Interviewer: What surface does this antibody Fv cover?

Designer: The sheet face of bacterial small ribosomal subunit protein bS6 and an adjoining loop, a mix of hydrophobic and charged side chains. All structures and binding effects here are computed, with no assay behind them.

Interviewer: The target sequence is: MAKVTANYEVVYIVDPAQGEESIAAMVAKFKALAEQHGSAVEVEEWGARKLAYPINYKNDGYYVLMTFTSGPEFPKELDRVLGITEGVMRSMIVCKGE

The starting binder is: VH: QVQLVQSGAEVKKPGASVKVSCKASGYTFTDHAMNWVRQATGQGLEWMGWMDPENGNTGYAQKFQGRVTMTRNTSISTAYMELSSLRSEDTAVYYCARDDYPSYFPELFHFGVWGQGTTVTVSS VL: QSVLTQPPSVSAAPGQKVTISCSGSSSNSGSFIVYWYQQLPGTAPKLLIYSNKNRPSGIPDRFSGSKSGTSATLGITGLQTGDEADYYCGTEEQGDEVTAVFGGGTKLTVL

A model of the two together, with the target as the first chain:
């Protein structure tokens, strides 16, 4: 059978004005979503950082790295969900390969 | 395959300028910031600045402000770094390096693709 | 302003393990995100570890990264003579502008 899973990483940036509780809930939500649709989920919170350039007039963002293994459909769904989640300023998903 | 190919070695006198080119292939040139890093003989790596090929915006390390200009020509997928008022301490290998993250994402300095390096020698 | 301190050199025999440290001192409050680069003699640097512990495709798992606070460690197991190189850590400096900074480098000798 052909191998259909790959390793992915997502980096997303949350508006720090959301507050610690809201950010923690958001991180837990995306981690749980990845655990439902993939495996080997790891999360590293890089925390509040100055942006190299402003996004929507904001100079700071809360950075989160999440890595996971999944089939190709979950990254598309994750990208969609990140894009419609209030407080997510930017996100990017990269396929790391097998 | 993503590749960065730099111009050949340069020999310059103090006070001159040098312009190094970096031709990109295998990806959409305007989607990724280009960075320049130099290394003097037997020394470590020193970041010089970034340039966003989409719009030409730059950010320079303070040490090089006023002496460095980073530009591009998008029609030939080529980035340039020009360093003026050269001194002997500018003798180094100059590298271009691509940030692997798209330029719409704030610069993260994730340098996964490097040019082969261009030796610039500044001597009397 | 961040300064990244690395030991100037380390050495070990083939098959052994080494670690290379990278210590940040920072005037910024931002989180410490470390990248590791390998530079073989006469070549351009090559990304070895990104975002503290992640390996790009093609980097064997005998290379590992870890971070604690403002200190980071590159681990290399099963040393091979081909691992003899300079190793640089890099991070983001968060002053008035966001810039990159590299450590001074560590020369690994495989004896």
């Amino acid at each position: 059978m052909a191998k259909v899973t790959a390793n992915y990483e997502v980096v997303y940036i949350v508006d720090p004005a959301q507050g610690e509780e809201s950010i923690a809930a958001m991180v837990a939500k995306f981690k749980a979503l990845a655990e439902q649709h993939g495996s080997a989920v790891e999360v590293e919170e890089w925390g509040a950082r100055k942006l190299a350039y402003p996004i929507n007039y904001k100079n700071d963002g809360y950075y989160v790295l999440m890595t996971f293994t999944s089939g190709p459909e979950f990254p598309k769904e994750l990208d969609r969900v990140l894009g419609i989640t209030e407080g997510v300023m930017r996100s990017m998903i990269v396929c790391k390969g097998e | 395959q993503v590749q960065l190919v730099q111009s050949g070695a340069e020999v310059k006198k103090p006070g001159a300028s040098v312009k190094v080119s970096c031709k990109a292939s295998g990806y959409t040139f305007t989607d990724h910031a280009m960075n320049w890093v130099r290394q003097a003989t037997g020394q470590g790596l020193e970041w010089m600045g970034w340039m966003d090929p989409e719009n030409g915006n730059t950010g320079y390390a303070q040490k090089f402000q006023g002496r460095v200009t980073m530009t591009r020509n998008t029609s030939i997928s080529t980035a340039y770094m020009e360093l003026s008022s050269l001194r002997s301490e500018d003798t180094a290998v100059y590298y271009c390096a691509r940030d692997d993250y798209p330029s719409y994402f704030p610069e993260l300095f994730h340098f996964g693709v490097w040019g082969q390096g261009t030796t610039v020698t500044v001597s009397s | 302003q961040s300064v990244l301190t690395q030991p100037p050199s380390v050495s070990a025999a083939p098959g052994q393990k080494v670690t290379i440290s990278c210590s940040g001192s920072s005037s910024n409050s931002g989180s410490f995100i470390v990248y590791w680069y390998q530079q073989l003699p006469g070549t351009a640097p090559k990304l070895l570890i990104y975002s503290n512990k992640n390996r790009p495709s093609g980097i064997p798992d005998r290379f590992s990264g870890s971070k604690s606070g403002t200190s980071a460690t590159l681990g290399i197991t099963g040393l091979q003579t081909g691992d003899e190189a300079d190793y640089y850590c890099g991070t983001e400096e968060q002053g008035d502008e966001v810039t990159a900074v590299f450590g001074g480098g560590t020369k690994l000798t495989v004896l």

I number each chain sequentially, marking heavy-chain residues HC and light-chain residues LC; unmarked residues are the target's. What does HC L108N do?

Designer: HC L108, in CDR-H3, rests against W46 and Y63. The replacement is predicted to destabilize the complex severely. No reliable pose emerges, but a polar amide probably suits these aromatic neighbors poorly.

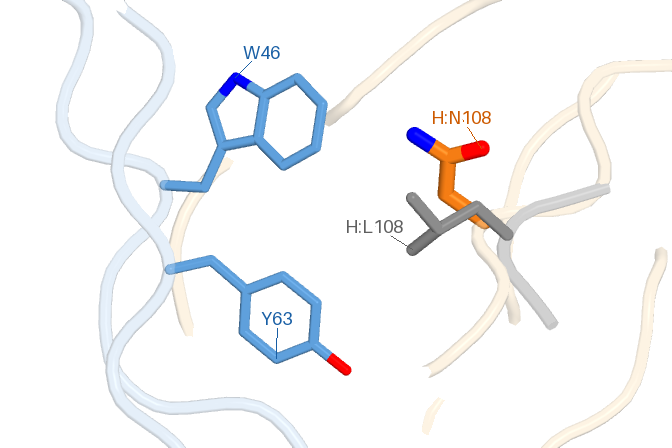
HC L108N beside W46 and Y63, with the old side chain gray, the new one orange and target residues blue. The close-ups each come from a single predicted structure, whose polar contacts are dashed; the text goes by what most predictions agree on, which may be fewer bonds.

Interviewer: And LC I33T with LC K53F?

Designer: LC I33 contacts W46, and LC K53 forms a salt bridge with E42. Strong destabilization is predicted. The mutant's placement is uncertain; losing hydrophobic contact, charge pairing or both could be responsible.

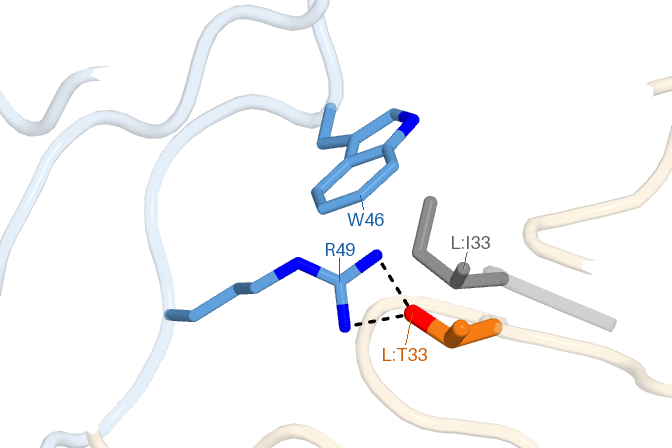
LC I33T with W46 and R49.

Interviewer: What about HC L108V?

Designer: This shortens the leucine lying against W46 and Y63, and is predicted to destabilize the complex. Its contacts are unresolved, but hydrophobicity without leucine's reach appears insufficient.

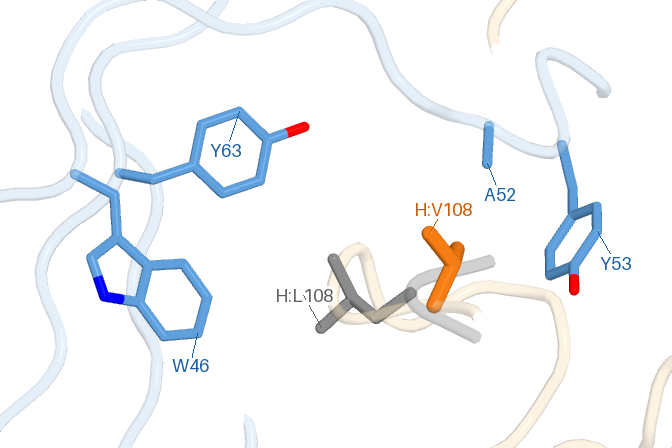
HC L108V among W46, A52, Y53 and Y63.

Interviewer: How does HC S103I fare?

Designer: The serine's backbone hydrogen-bonds to Y53. The mutant is predicted to be less stable in complex. Isoleucine and HC A33 now touch Y53, and HC D99 hydrogen-bonds to it, apparently without making up for the backbone bond.

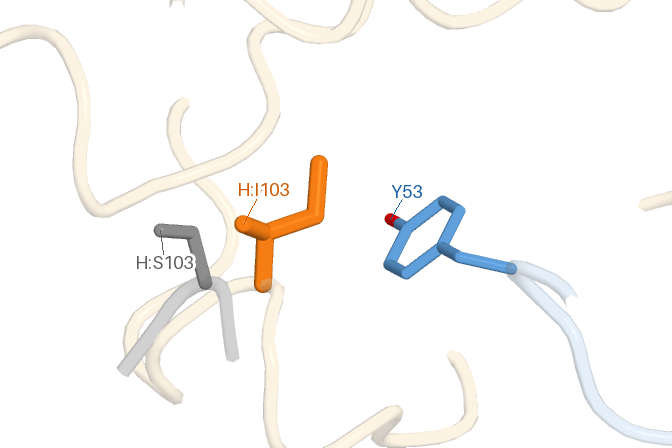
HC S103I beside Y53.

Interviewer: And LC N52L plus LC G95E?

Designer: LC N52 hydrogen-bonds to E44, and the LC G95 backbone to K50. Predicted stability is essentially unchanged, so the incumbent stays. Both new residues merely graze those partners, while LC S51 gains a bond to E44, perhaps compensating.

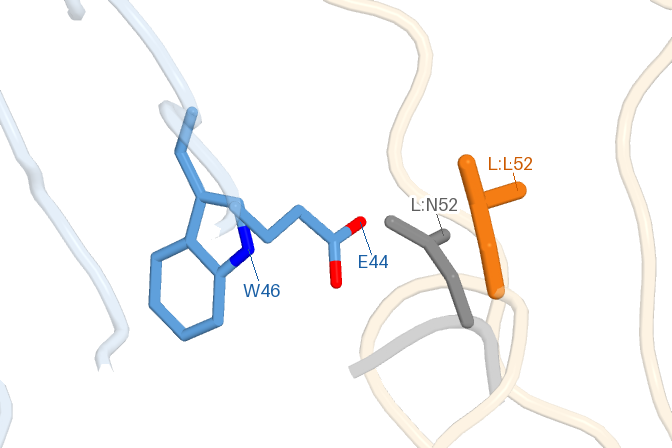
LC N52L near E44 and W46.

Interviewer: What happens with HC P106W?

Designer: The proline nestles against I13, Y53 and I55. Tryptophan is predicted to destabilize the complex. It cannot be placed dependably, and may be too bulky.

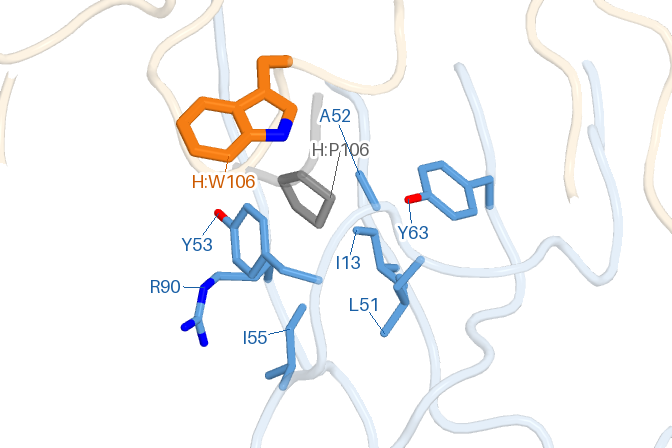
HC P106W, overlaid on the incumbent's pose, with I13, L51, A52, Y53, I55, Y63 and R90.

Interviewer: And LC K53H?

Designer: This removes the lysine paired with E42. The prediction is neutral, leaving the starting design as incumbent. Histidine only brushes E44, suggesting that the salt bridge is dispensable.

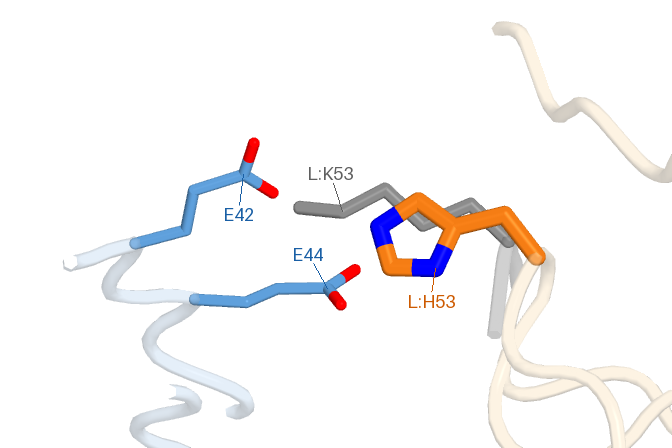
LC K53H with E42 and E44.

Interviewer: What about HC D99N with LC S31Y?

Designer: HC D99 has no lasting target contact. LC S31, in CDR-L1, touches W46, hydrogen-bonds to its backbone, and uses its own backbone to bond with R49. The pair is predicted to stabilize the complex and becomes the incumbent.

Tyrosine keeps the W46 packing and R49 bond, and hydrogen-bonds to E44 in place of LC N52. LC N54 gains a bond to K96. HC N99 still has no lasting contact, though neither replacement's contribution is isolated.

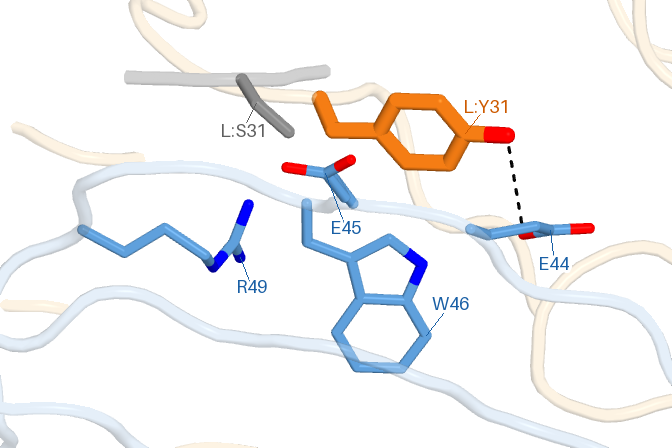
LC S31Y alongside E44, E45, W46 and R49.

Interviewer: How does HC P106I compare?

Designer: In this incumbent, the proline meets A52 and Y53. Isoleucine is predicted to stabilize the complex and is kept. It leans on Y53, HC D52 gains a hydrogen bond to that ring's residue, and HC F105 and HC L108 pick up Y63. A moderate aliphatic side chain may let the loop settle where tryptophan cannot.

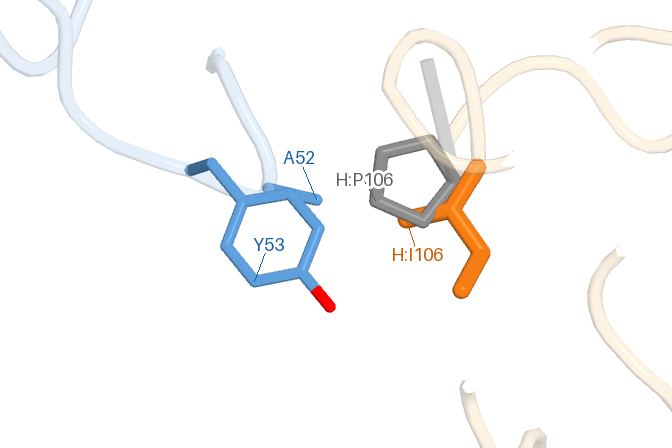
HC P106I beside A52 and Y53.

Interviewer: And HC Y104G with LC N54Y?

Designer: HC Y104 lies against R90 and bonds to it through its backbone; LC N54 skims L65, T67 and K96. Stabilization is predicted, and both replacements carry forward.

Glycine preserves the backbone bond, while the new tyrosine covers L65 and T67. HC N57 reaches Y53, and HC E107 bonds to the A52 backbone. Fuller sheet coverage, a freer CDR-H3 or both may help.

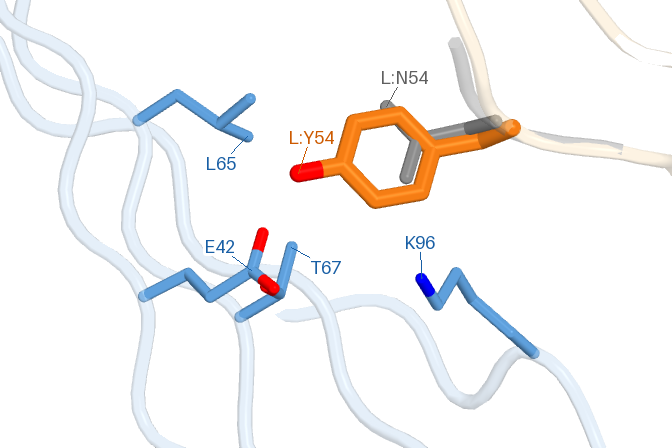
LC N54Y with E42, L65, T67 and K96.

Interviewer: What do HC E107V and LC Y50W do together?

Designer: HC E107 touches A52 and Y63, hydrogen-bonding to Y63 and the A52 backbone. Framework residue LC Y50 lightly contacts E9 and K96. This mutant is predicted to destabilize the complex greatly.

Valine retains only A52 packing, tryptophan meets E9 and L65, and HC G104 loses its R90 bond. The lost hydrogen bonds plausibly outweigh the contacts gained.

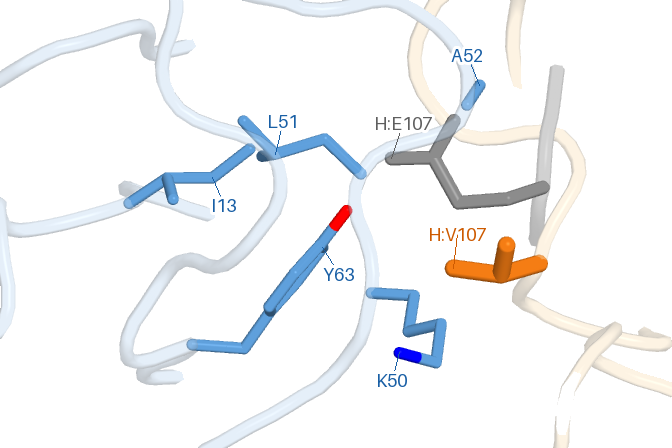
HC E107V among I13, K50, L51, A52 and Y63.

Interviewer: And LC I33L?

Designer: The isoleucine sits against W46 and R49. Leucine is predicted to destabilize the complex. It keeps both partners, and LC Y31 adds G47, so the contacts don't explain the loss.

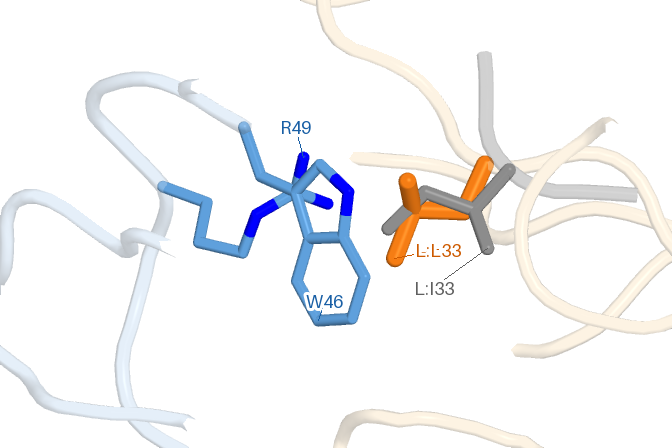
LC I33L beside W46 and R49.

Interviewer: What if HC N57K accompanies LC I33L?

Designer: HC N57, in CDR-H2, touches Y53, while LC I33 meets W46 and R49. Destabilization is again predicted. Those contacts persist and others appear, including HC W50 against Y53. The leucine may be responsible, given its effect alone.

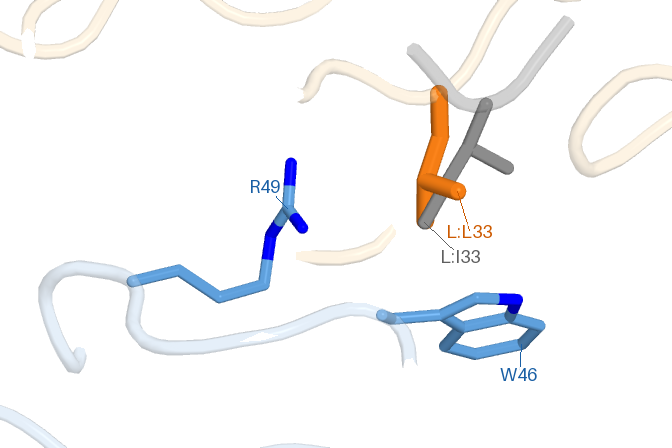
LC I33L in the double mutant, with W46 and R49.

Interviewer: How about HC S103A with HC L108Y?

Designer: HC S103 now hardly reaches Y53; HC L108 presses against W46 and Y63. A large destabilization is predicted. Alanine remains marginal, while tyrosine keeps W46 and hydrogen-bonds to E9 but leaves Y63. Its bulky, polar ring may fit poorly, although alanine could share the blame.

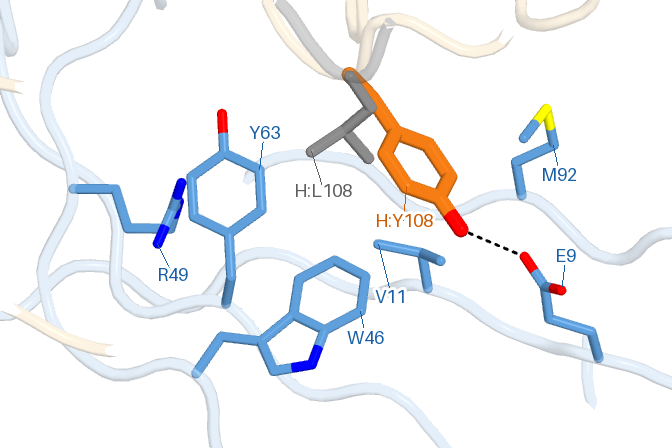
HC L108Y amid E9, V11, W46, R49, Y63 and M92.

Interviewer: And LC S51F?

Designer: This CDR-L2 serine makes only glancing contact with E44 and W46. Phenylalanine is predicted to stabilize the complex and joins the incumbent. It spans V11, W46 and L65, while HC L108 trades Y63 for V11. Covering that hydrophobic patch probably outweighs losing HC E107's bond to A52.

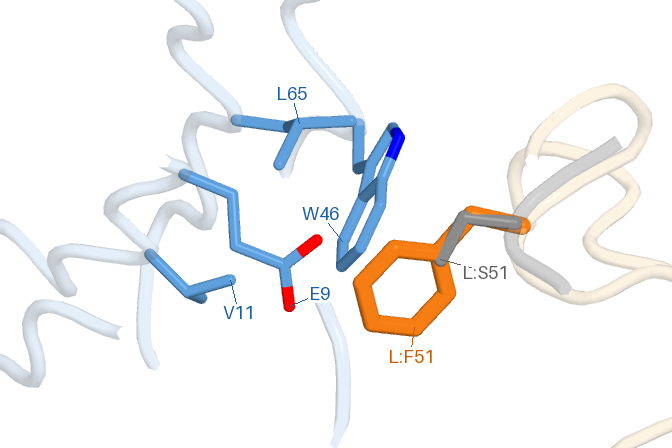
LC S51F with E9, V11, W46 and L65.

Interviewer: Which design is best overall?

Designer: The one combining HC D99N, HC Y104G and HC P106I with LC S31Y, LC S51F and LC N54Y. Its complex is predicted to be far more stable than the starting one.

Its sequence is: VH: QVQLVQSGAEVKKPGASVKVSCKASGYTFTDHAMNWVRQATGQGLEWMGWMDPENGNTGYAQKFQGRVTMTRNTSISTAYMELSSLRSEDTAVYYCARNDYPSGFIELFHFGVWGQGTTVTVSS VL: QSVLTQPPSVSAAPGQKVTISCSGSSSNSGYFIVYWYQQLPGTAPKLLIYFNKYRPSGIPDRFSGSKSGTSATLGITGLQTGDEADYYCGTEEQGDEVTAVFGGGTKLTVL

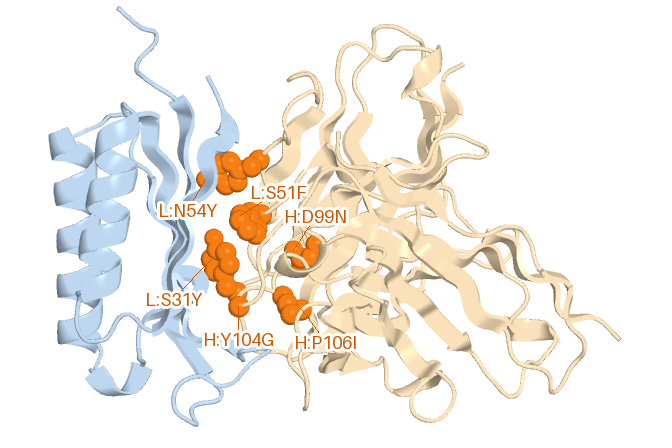
The whole final complex, with the target pale blue, the binder pale orange and changed side chains as orange spheres.

Interviewer: So what does this target want from a binder?

Designer: The predictions favor aromatic coverage of the sheet: HC F105 over V11, I13 and M92, HC Y101 by E9 and M92, and LC F51 over V11, W46 and L65. LC Y31 and LC Y54 combine packing with hydrogen bonds to E44, though each arrives with another replacement.

Among aliphatic residues, shape seems to matter, with leucine preferred at HC 108 and isoleucine at HC 106 and LC 33. The predictions also favor retaining HC E107, bonded to Y63, together with LC Y50. They argue against shortening HC L108 or making it polar, and against tryptophan at HC 106 or isoleucine at HC 103.